Side-chain replacements in an antibody Fv against a DUF7673 domain-containing protein

Target, a DUF7673 domain-containing protein from Gammaproteobacteria: MEIIINHRELAASTCIPESMKETLAVALQYCLKVAVSQDTSGARVVAQGLLSAYNGQRFQFNVSDLALLDAVLCENLLDVFRLRHLGREPHMLILNGGAVFEHLALVWGLEGQRGES

Starting Fv, numbered sequentially along each chain: VH: DVQLQESGPSLVKPSQTLSLTCSVTGDSGDAYPISWIRKFPGNRLEYMGYVLYDGSTRYNPSLKSRISITRDTSKNQYYLDLNSVTTEDTATYYCANAMPVYWGQGTLVTVSA VL: DIVLTQSPATLSVTPGNSVSLSCRASQSVVFFLHWYQQKSHESPRLLIKYADELVSGIPSRFSGSGSGTDFTLSINSVETEDFGMYFCQQLTNGIPTFGGGTKLEIK

Predicted complex (target, then binder):
Amino acid sequence: MEIIINHRELAASTCIPESMKETLAVALQYCLKVAVSQDTSGARVVAQGLLSAYNGQRFQFNVSDLALLDAVLCENLLDVFRLRHLGREPHMLILNGGAVFEHLALVWGLEGQRGES
Amino acid sequence: DVQLQESGPSLVKPSQTLSLTCSVTGDSGDAYPISWIRKFPGNRLEYMGYVLYDGSTRYNPSLKSRISITRDTSKNQYYLDLNSVTTEDTATYYCANAMPVYWGQGTLVTVSA
Amino acid sequence: DIVLTQSPATLSVTPGNSVSLSCRASQSVVFFLHWYQQKSHESPRLLIKYADELVSGIPSRFSGSGSGTDFTLSINSVETEDFGMYFCQQLTNGIPTFGGGTKLEIK
Repeated sequence: MEIIINHRELAASTCIPESMKETLAVALQYCLKVAVSQDTSGARVVAQGLLSAYNGQRFQFNVSDLALLDAVLCENLLDVFRLRHLGREPHMLILNGGAVFEHLALVWGLEGQRGES
Repeated sequence: DVQLQESGPSLVKPSQTLSLTCSVTGDSGDAYPISWIRKFPGNRLEYMGYVLYDGSTRYNPSLKSRISITRDTSKNQYYLDLNSVTTEDTATYYCANAMPVYWGQGTLVTVSA
Repeated sequence: DIVLTQSPATLSVTPGNSVSLSCRASQSVVFFLHWYQQKSHESPRLLIKYADELVSGIPSRFSGSGSGTDFTLSINSVETEDFGMYFCQQLTNGIPTFGGGTKLEIK
């Protein structure tokens, strides 16, 4: 199974500074690989962060959960959040990205934390 | 490691409600979405549905008028109710996590007069 | 919904020989396909996740390949403990579905 960066779409993303394109795309790819391949509490937190960056109306993220991640996972997830700050929808940067994110929603079942604490 | 155990009656009469409990123990105690899957006598597997963290559910459309999956997070228990059962609902019922990596042992439920 | 068609329905093999089991999807599942083994009176056991990732603890004689609509589970040098049912499952979106299974039996 391969999570593949959509290099054509990345190149076309004028909202992302050129110096950041590779770093942010690789961080996104790394987080997706973790969320898809691992069954750990860190992978769950990363999946929720990914899904909130994908669709904030459907998925919410508790920022204090960043403390549950090791430094590498945390830094990469923060870079994914930077994509949203810059205005780029993360699923656009991954081949079959919509399918990948909807798969995460299915297997982690993280939809619906809105209104529940 | 996560462990799942199904419990409930092994015999249910037609037109009644089949009610099962999945008890979850192990590492998280919370939070994993729980799925119900059943295996018919001919070895056909059917994914019945699952429950999310907030108690909301997704059901197999073939069952959605008859199925209810609920939870009690304080007990880490998940419940399956299947209404108006017929002999065609005779199956082994499993609970599992949403990916499923961990499966319960399964419980055979026979629907018979 | 996505239909998974497994073939053959039954596969007879002499231990020591190698086999391949097929799973075909009615529409693309990308790589969101898992393979399970189920022996009599046991719960299903996950063998391969995401088409080709061997699950920890599963013997290396098992492998998976494919993407999109055509998937293969391969068993090199079948052992007597490998006999049983094999199911594929897709997890693309919506409600997951299972294939009808392949029975692997001793020849």

All structures and binding outcomes were predicted in silico, and none was measured.

1. Predicted affinity after heavy-chain p.Tyr32Val and p.Asp54Glu stood about level with that of the starting design, which remained the reference. In CDR-H1, Tyr32 had only grazed target Asp39, and in CDR-H2, Asp54 had rested against target Gly112. Neither new residue made a steady contact, suggesting that the old contacts contributed little.

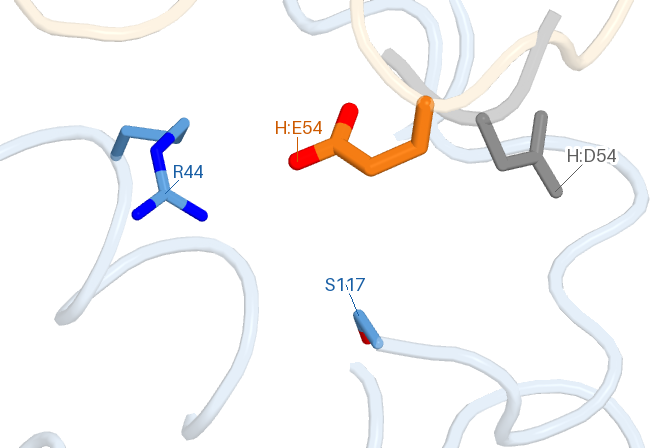
Heavy-chain p.Asp54Glu with target Arg44 and Ser117, showing the old side chain in gray, the new one in orange and target residues in blue. The close-ups each come from a single predicted structure, whose polar contacts are dashed; the discussion ignores those that don't recur across predictions.

2. Model output for light-chain p.Thr92Phe indicated greatly impaired binding, and the reference was kept. Thr92, in CDR-L3, had lain loosely beside target Ala99, Glu102, His103 and Leu106. The candidate could not be placed with confidence. A bulky ring may have been hard to accommodate in this version of the interface.

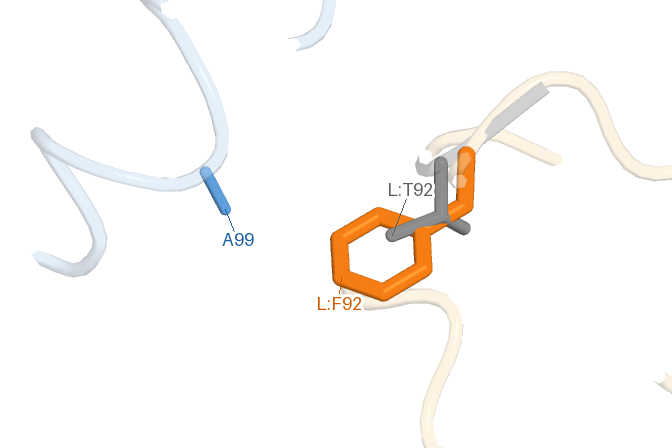
Light-chain p.Thr92Phe with target Ala99.

3. The predicted consequence of heavy-chain p.Tyr53Met and p.Ser56Asp was preserved binding. In CDR-H2, Met53 retained the packing of Tyr53 against target Leu110, and added packing and a backbone-to-backbone hydrogen bond with target Gly109. Ser56 had brushed target Glu111, whereas Asp56 formed a salt bridge with target Arg114. The added contacts brought no clear advantage, perhaps because polar groups give up water to pair, and neither replacement was retained.

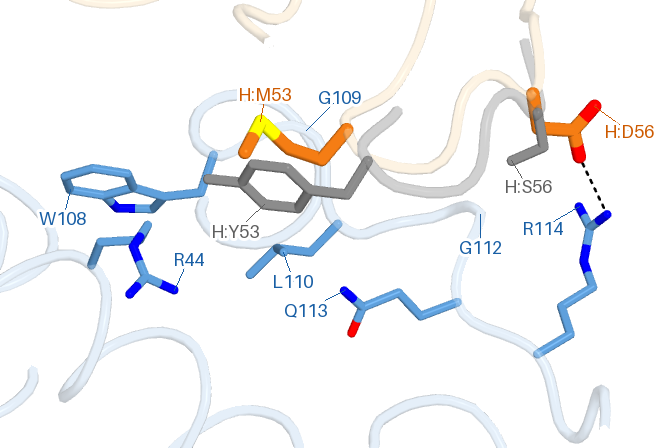
Heavy-chain p.Tyr53Met and p.Ser56Asp with target residues including Gly109, Leu110 and Arg114.

4. Modelled binding with heavy-chain p.Met99Arg and light-chain p.Thr92Phe improved, and this candidate became the reference. In CDR-H3, Met99 had packed against target Val107. Arg99 lay against target Val107 and Trp108, hydrogen-bonded to the backbone of Ala35, Val36 and Gln38, and formed a salt bridge with Asp39. Light-chain Phe92 now rested on target Ala99. Elsewhere, heavy-chain Asp30 gained a salt bridge with target Arg44, while heavy-chain Ala98 and light-chain Pro96 lost packing contacts.

Only Arg99 distinguished this candidate from candidate 2, so it accounted for the recovery with Phe92 present. Arginine probably suited the site because its long stem could cover nonpolar surface while its charged tip reached backbone carbonyls and a carboxylate. Whether Phe92 itself helped remained unresolved.

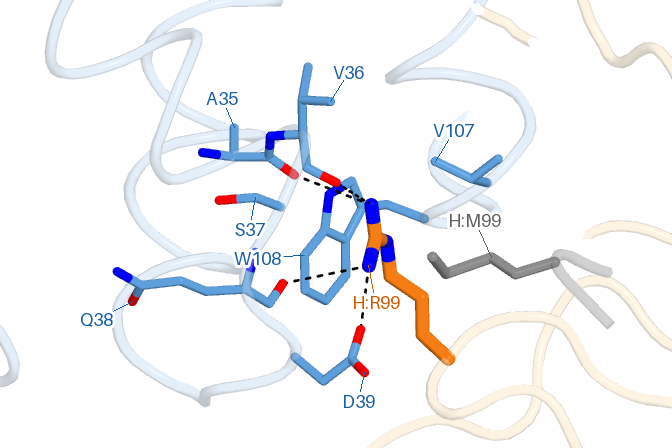
Heavy-chain p.Met99Arg with target Ala35 to Asp39, Val107 and Trp108.

5. Predicted affinity after heavy-chain p.Arg99Val and light-chain p.Phe32Lys fell far below that of the reference, and both were discarded. No reliable pose emerged. Valine could not supply the side-chain hydrogen bonds or salt bridge of Arg99, and lysine put a charge in CDR-L1 where Phe32 had covered target Val100 and His103. Either change could have caused the decline.

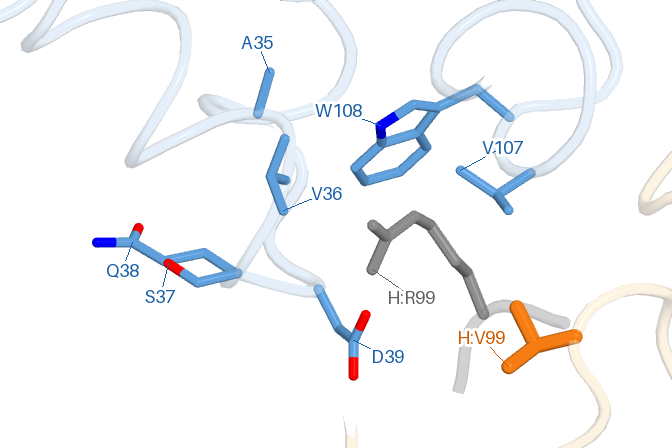
Heavy-chain p.Arg99Val with target Ala35 to Asp39, Val107 and Trp108.

6. For light-chain p.Glu53Ile, the model indicated improved binding, and the candidate became the reference. In CDR-L2, Glu53 had packed against target Met1, while Ile53 touched both Met1 and Ser37. A nonpolar side chain plausibly suited the methionine better than a carboxylate did. Light-chain Lys49 also gained a salt bridge with target Asp39 and light-chain Asp52 packed against Met1, although light-chain Tyr50 lost its hydrogen bond to the target Val36 backbone.

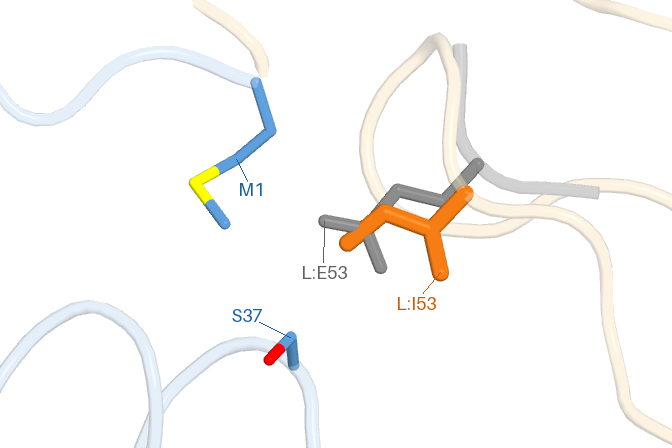
Light-chain p.Glu53Ile with target Met1 and Ser37.

7. The computed consequence of heavy-chain p.Arg58His and light-chain p.Phe31Ile was greatly weakened binding, leaving the reference unchanged. The pose was uncertain. Heavy-chain Arg58, paired with target Glu111 in the starting design, no longer had a steady contact in the reference, whereas Phe31 in CDR-L1 spanned target Met1, Glu2 and Ile3. Loss of that broad ring was a plausible cause, but the replacements were not tested separately.

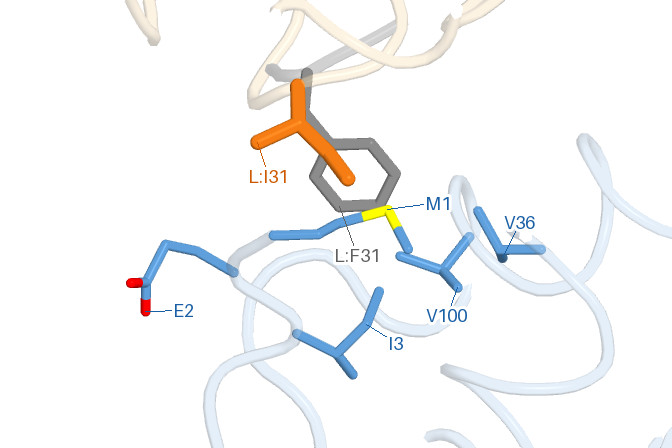
Light-chain p.Phe31Ile with target Met1, Glu2, Ile3, Val36 and Val100.

8. Predicted binding with light-chain p.Asp52Glu worsened sharply, and the replacement was dropped. Both acidic residues, in CDR-L2, packed against target Met1 and hydrogen-bonded to its backbone. Heavy-chain Pro100 lost contact with target Asp39, but the contacts did not explain so large an effect from one added methylene group.

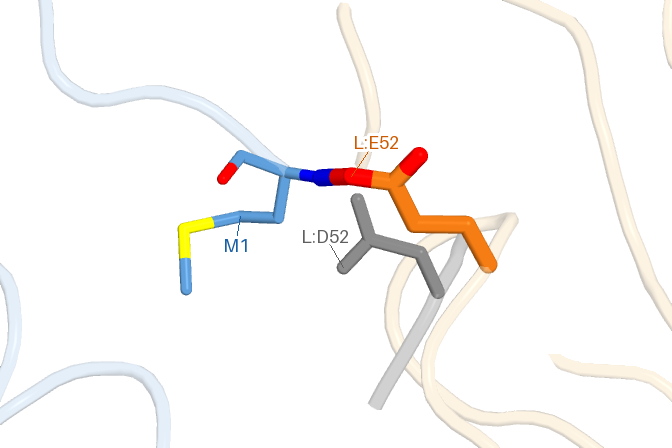
Light-chain p.Asp52Glu with target Met1.

9. Modelled affinity after light-chain p.Phe32Leu rose above that of the reference, and the replacement was carried forward. Phe32 had contacted target Val100 and His103. Leu32 kept only His103, while neighboring light-chain Phe31 took up the contact with Val100. The smaller, still hydrophobic side chain may have let CDR-L1 settle more favorably against this helix.

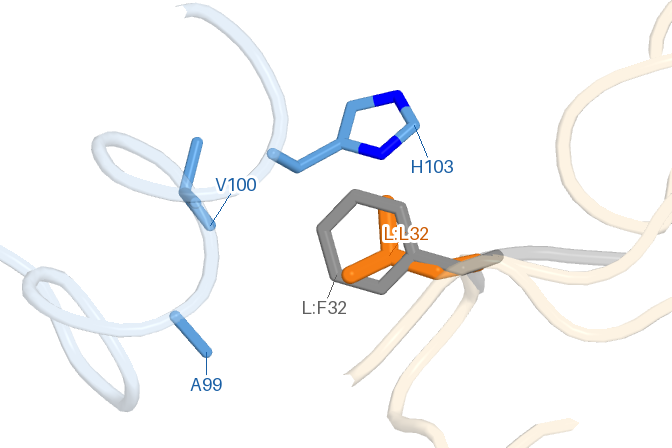
Light-chain p.Phe32Leu with target Ala99, Val100 and His103.

10. Model output for heavy-chain p.Asp54Ser indicated essentially unaltered binding, and the reference stood. Aspartate and serine each made only glancing contact with target Glu111 and Gly112. Charge therefore appeared to matter little here, consistent with candidate 1.

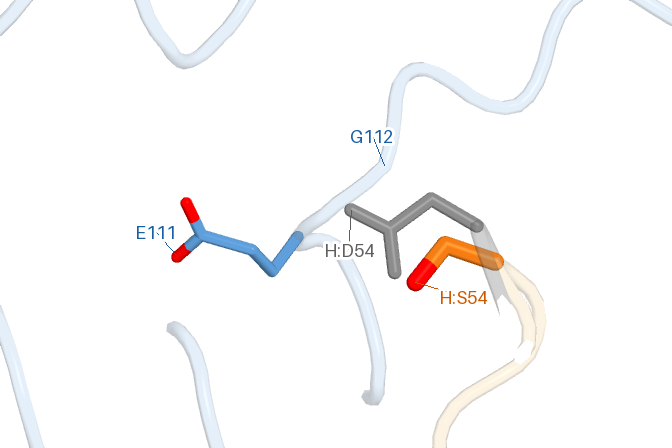
Heavy-chain p.Asp54Ser with target Glu111 and Gly112.

11. The predicted consequence of heavy-chain p.Leu52Asn and light-chain p.Leu32Thr was much weaker binding, and neither was kept. Heavy-chain Leu52 had only skimmed target Glu111, while light-chain Leu32 had packed against His103. The candidate gave no dependable pose. Both replacements exchanged leucine for a polar residue, and reduced cover of target His103 may have contributed, although their effects could not be separated.

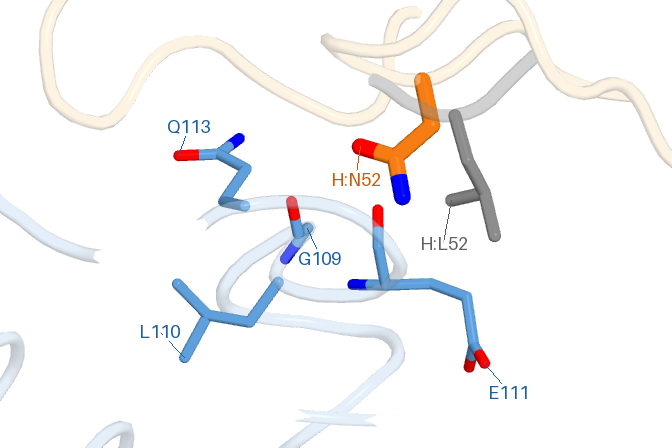
Heavy-chain p.Leu52Asn with target Gly109, Leu110, Glu111 and Gln113.

12. Computed binding with heavy-chain p.Tyr32Val held, and the reference was unchanged. Tyr32 had lightly touched target Val107, Trp108, Gly109 and Gln113, and Val32 was similarly loose beside Arg44, Val107 and Trp108. Adjacent heavy-chain Pro33 shifted its packing from target Val107 to Gly109. As in candidate 1, this ring appeared dispensable.

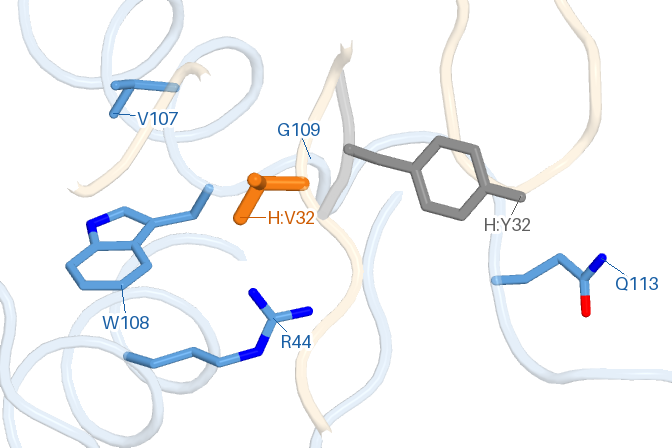
Heavy-chain p.Tyr32Val with target Arg44, Val107, Trp108, Gly109 and Gln113.

13. Predicted affinity after light-chain p.Tyr50Phe stood far below that of the reference, which was retained. In CDR-L2, Tyr50 had packed against target Met1, Val36 and His103, and hydrogen-bonded to His103 and, once again in this reference, to the Val36 backbone. With phenylalanine, the model could not position the Fv confidently. Since only the hydroxyl was removed, its hydrogen bonds probably anchored the ring.

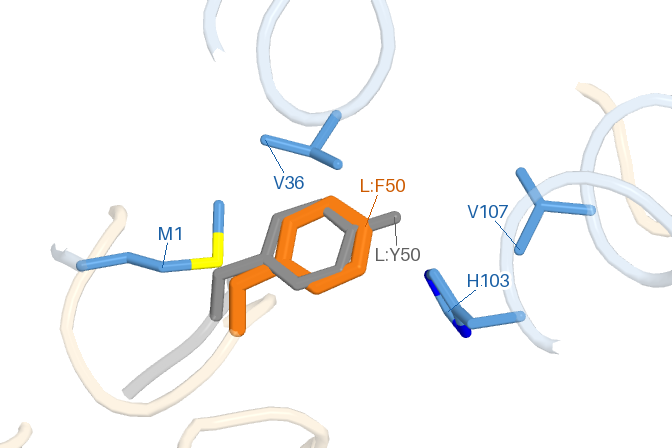
Light-chain p.Tyr50Phe with target Met1, Val36, His103 and Val107.

14. For light-chain p.Leu91His, the model indicated severely impaired binding, and the replacement was rejected. In CDR-L3, His91 preserved the backbone hydrogen bond and packing of Leu91 with target His103, and also reached Leu106. However, heavy-chain Ala98 lost its packing against target Val107, as did heavy-chain Arg99 against Asp39. The polar ring may have disturbed the seating of CDR-H3.

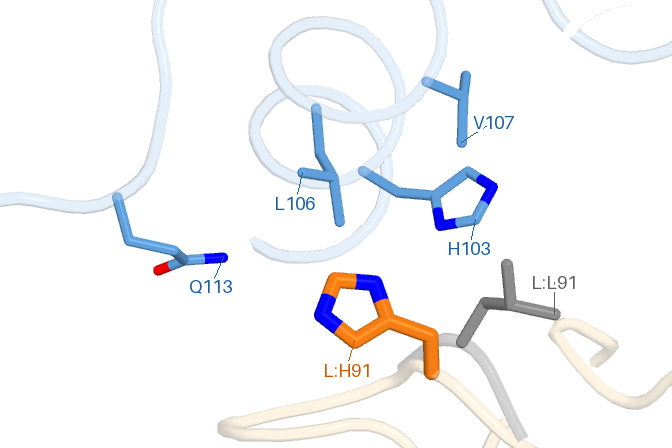
Light-chain p.Leu91His with target His103, Leu106, Val107 and Gln113.

15. The modelled consequence of heavy-chain p.Asp54Lys and light-chain p.Phe31Leu was greatly weakened binding, and both were discarded. No trustworthy pose was obtained. Heavy-chain Asp54 had been marginal beside target Glu111 and Gly112, whereas light-chain Phe31 had covered Met1, Glu2, Ile3 and Val100. Together with candidate 7, this suggested a need for the aromatic ring, although an effect of the lysine could not be excluded.

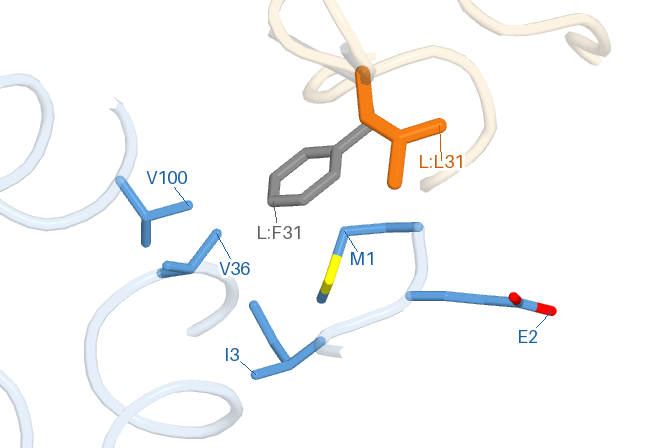
Light-chain p.Phe31Leu with target Met1, Glu2, Ile3, Val36 and Val100.

Candidate 9 was the best design overall, with a confidently modelled interface and far better predicted binding than the starting Fv. It carried heavy-chain p.Met99Arg and light-chain p.Phe32Leu, p.Glu53Ile and p.Thr92Phe.

Final sequence: VH: DVQLQESGPSLVKPSQTLSLTCSVTGDSGDAYPISWIRKFPGNRLEYMGYVLYDGSTRYNPSLKSRISITRDTSKNQYYLDLNSVTTEDTATYYCANARPVYWGQGTLVTVSA VL: DIVLTQSPATLSVTPGNSVSLSCRASQSVVFLLHWYQQKSHESPRLLIKYADILVSGIPSRFSGSGSGTDFTLSINSVETEDFGMYFCQQLFNGIPTFGGGTKLEIK

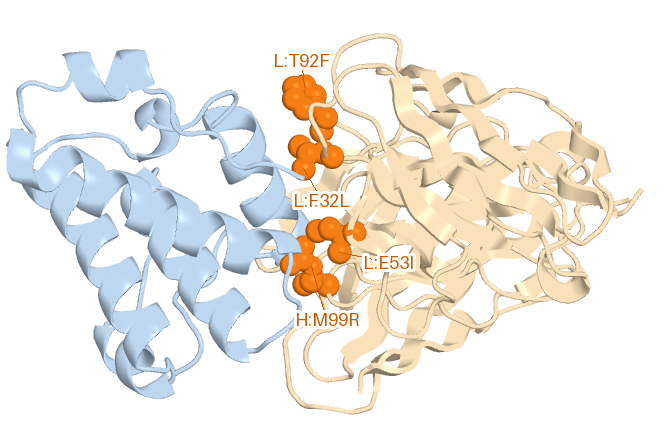
The final complex, with the target in pale blue, the Fv in pale orange and side chains differing from the start as orange spheres.

The predictions favored an arginine at heavy-chain 99, lying across target Val107 and Trp108 and reaching Asp39 and the nearby backbone. Around target His103, they favored a hydrogen-bonding tyrosine at light-chain 50 and leucines at light-chain 32 and 91. The target's N-terminus was best served by isoleucine at light-chain 53, the short aspartate at 52 and, less certainly, phenylalanine at 31. Heavy-chain 32, 53, 54 and 56 accepted some replacements without predicted gain.

The predictions argued against removing the light-chain Tyr50 hydroxyl, lengthening Asp52, placing histidine at 91, or introducing Phe92 without heavy-chain Arg99. On the weaker evidence of paired replacements, they also disfavored valine at heavy-chain 99, aliphatic residues at light-chain 31, and polar or charged residues at light-chain 32.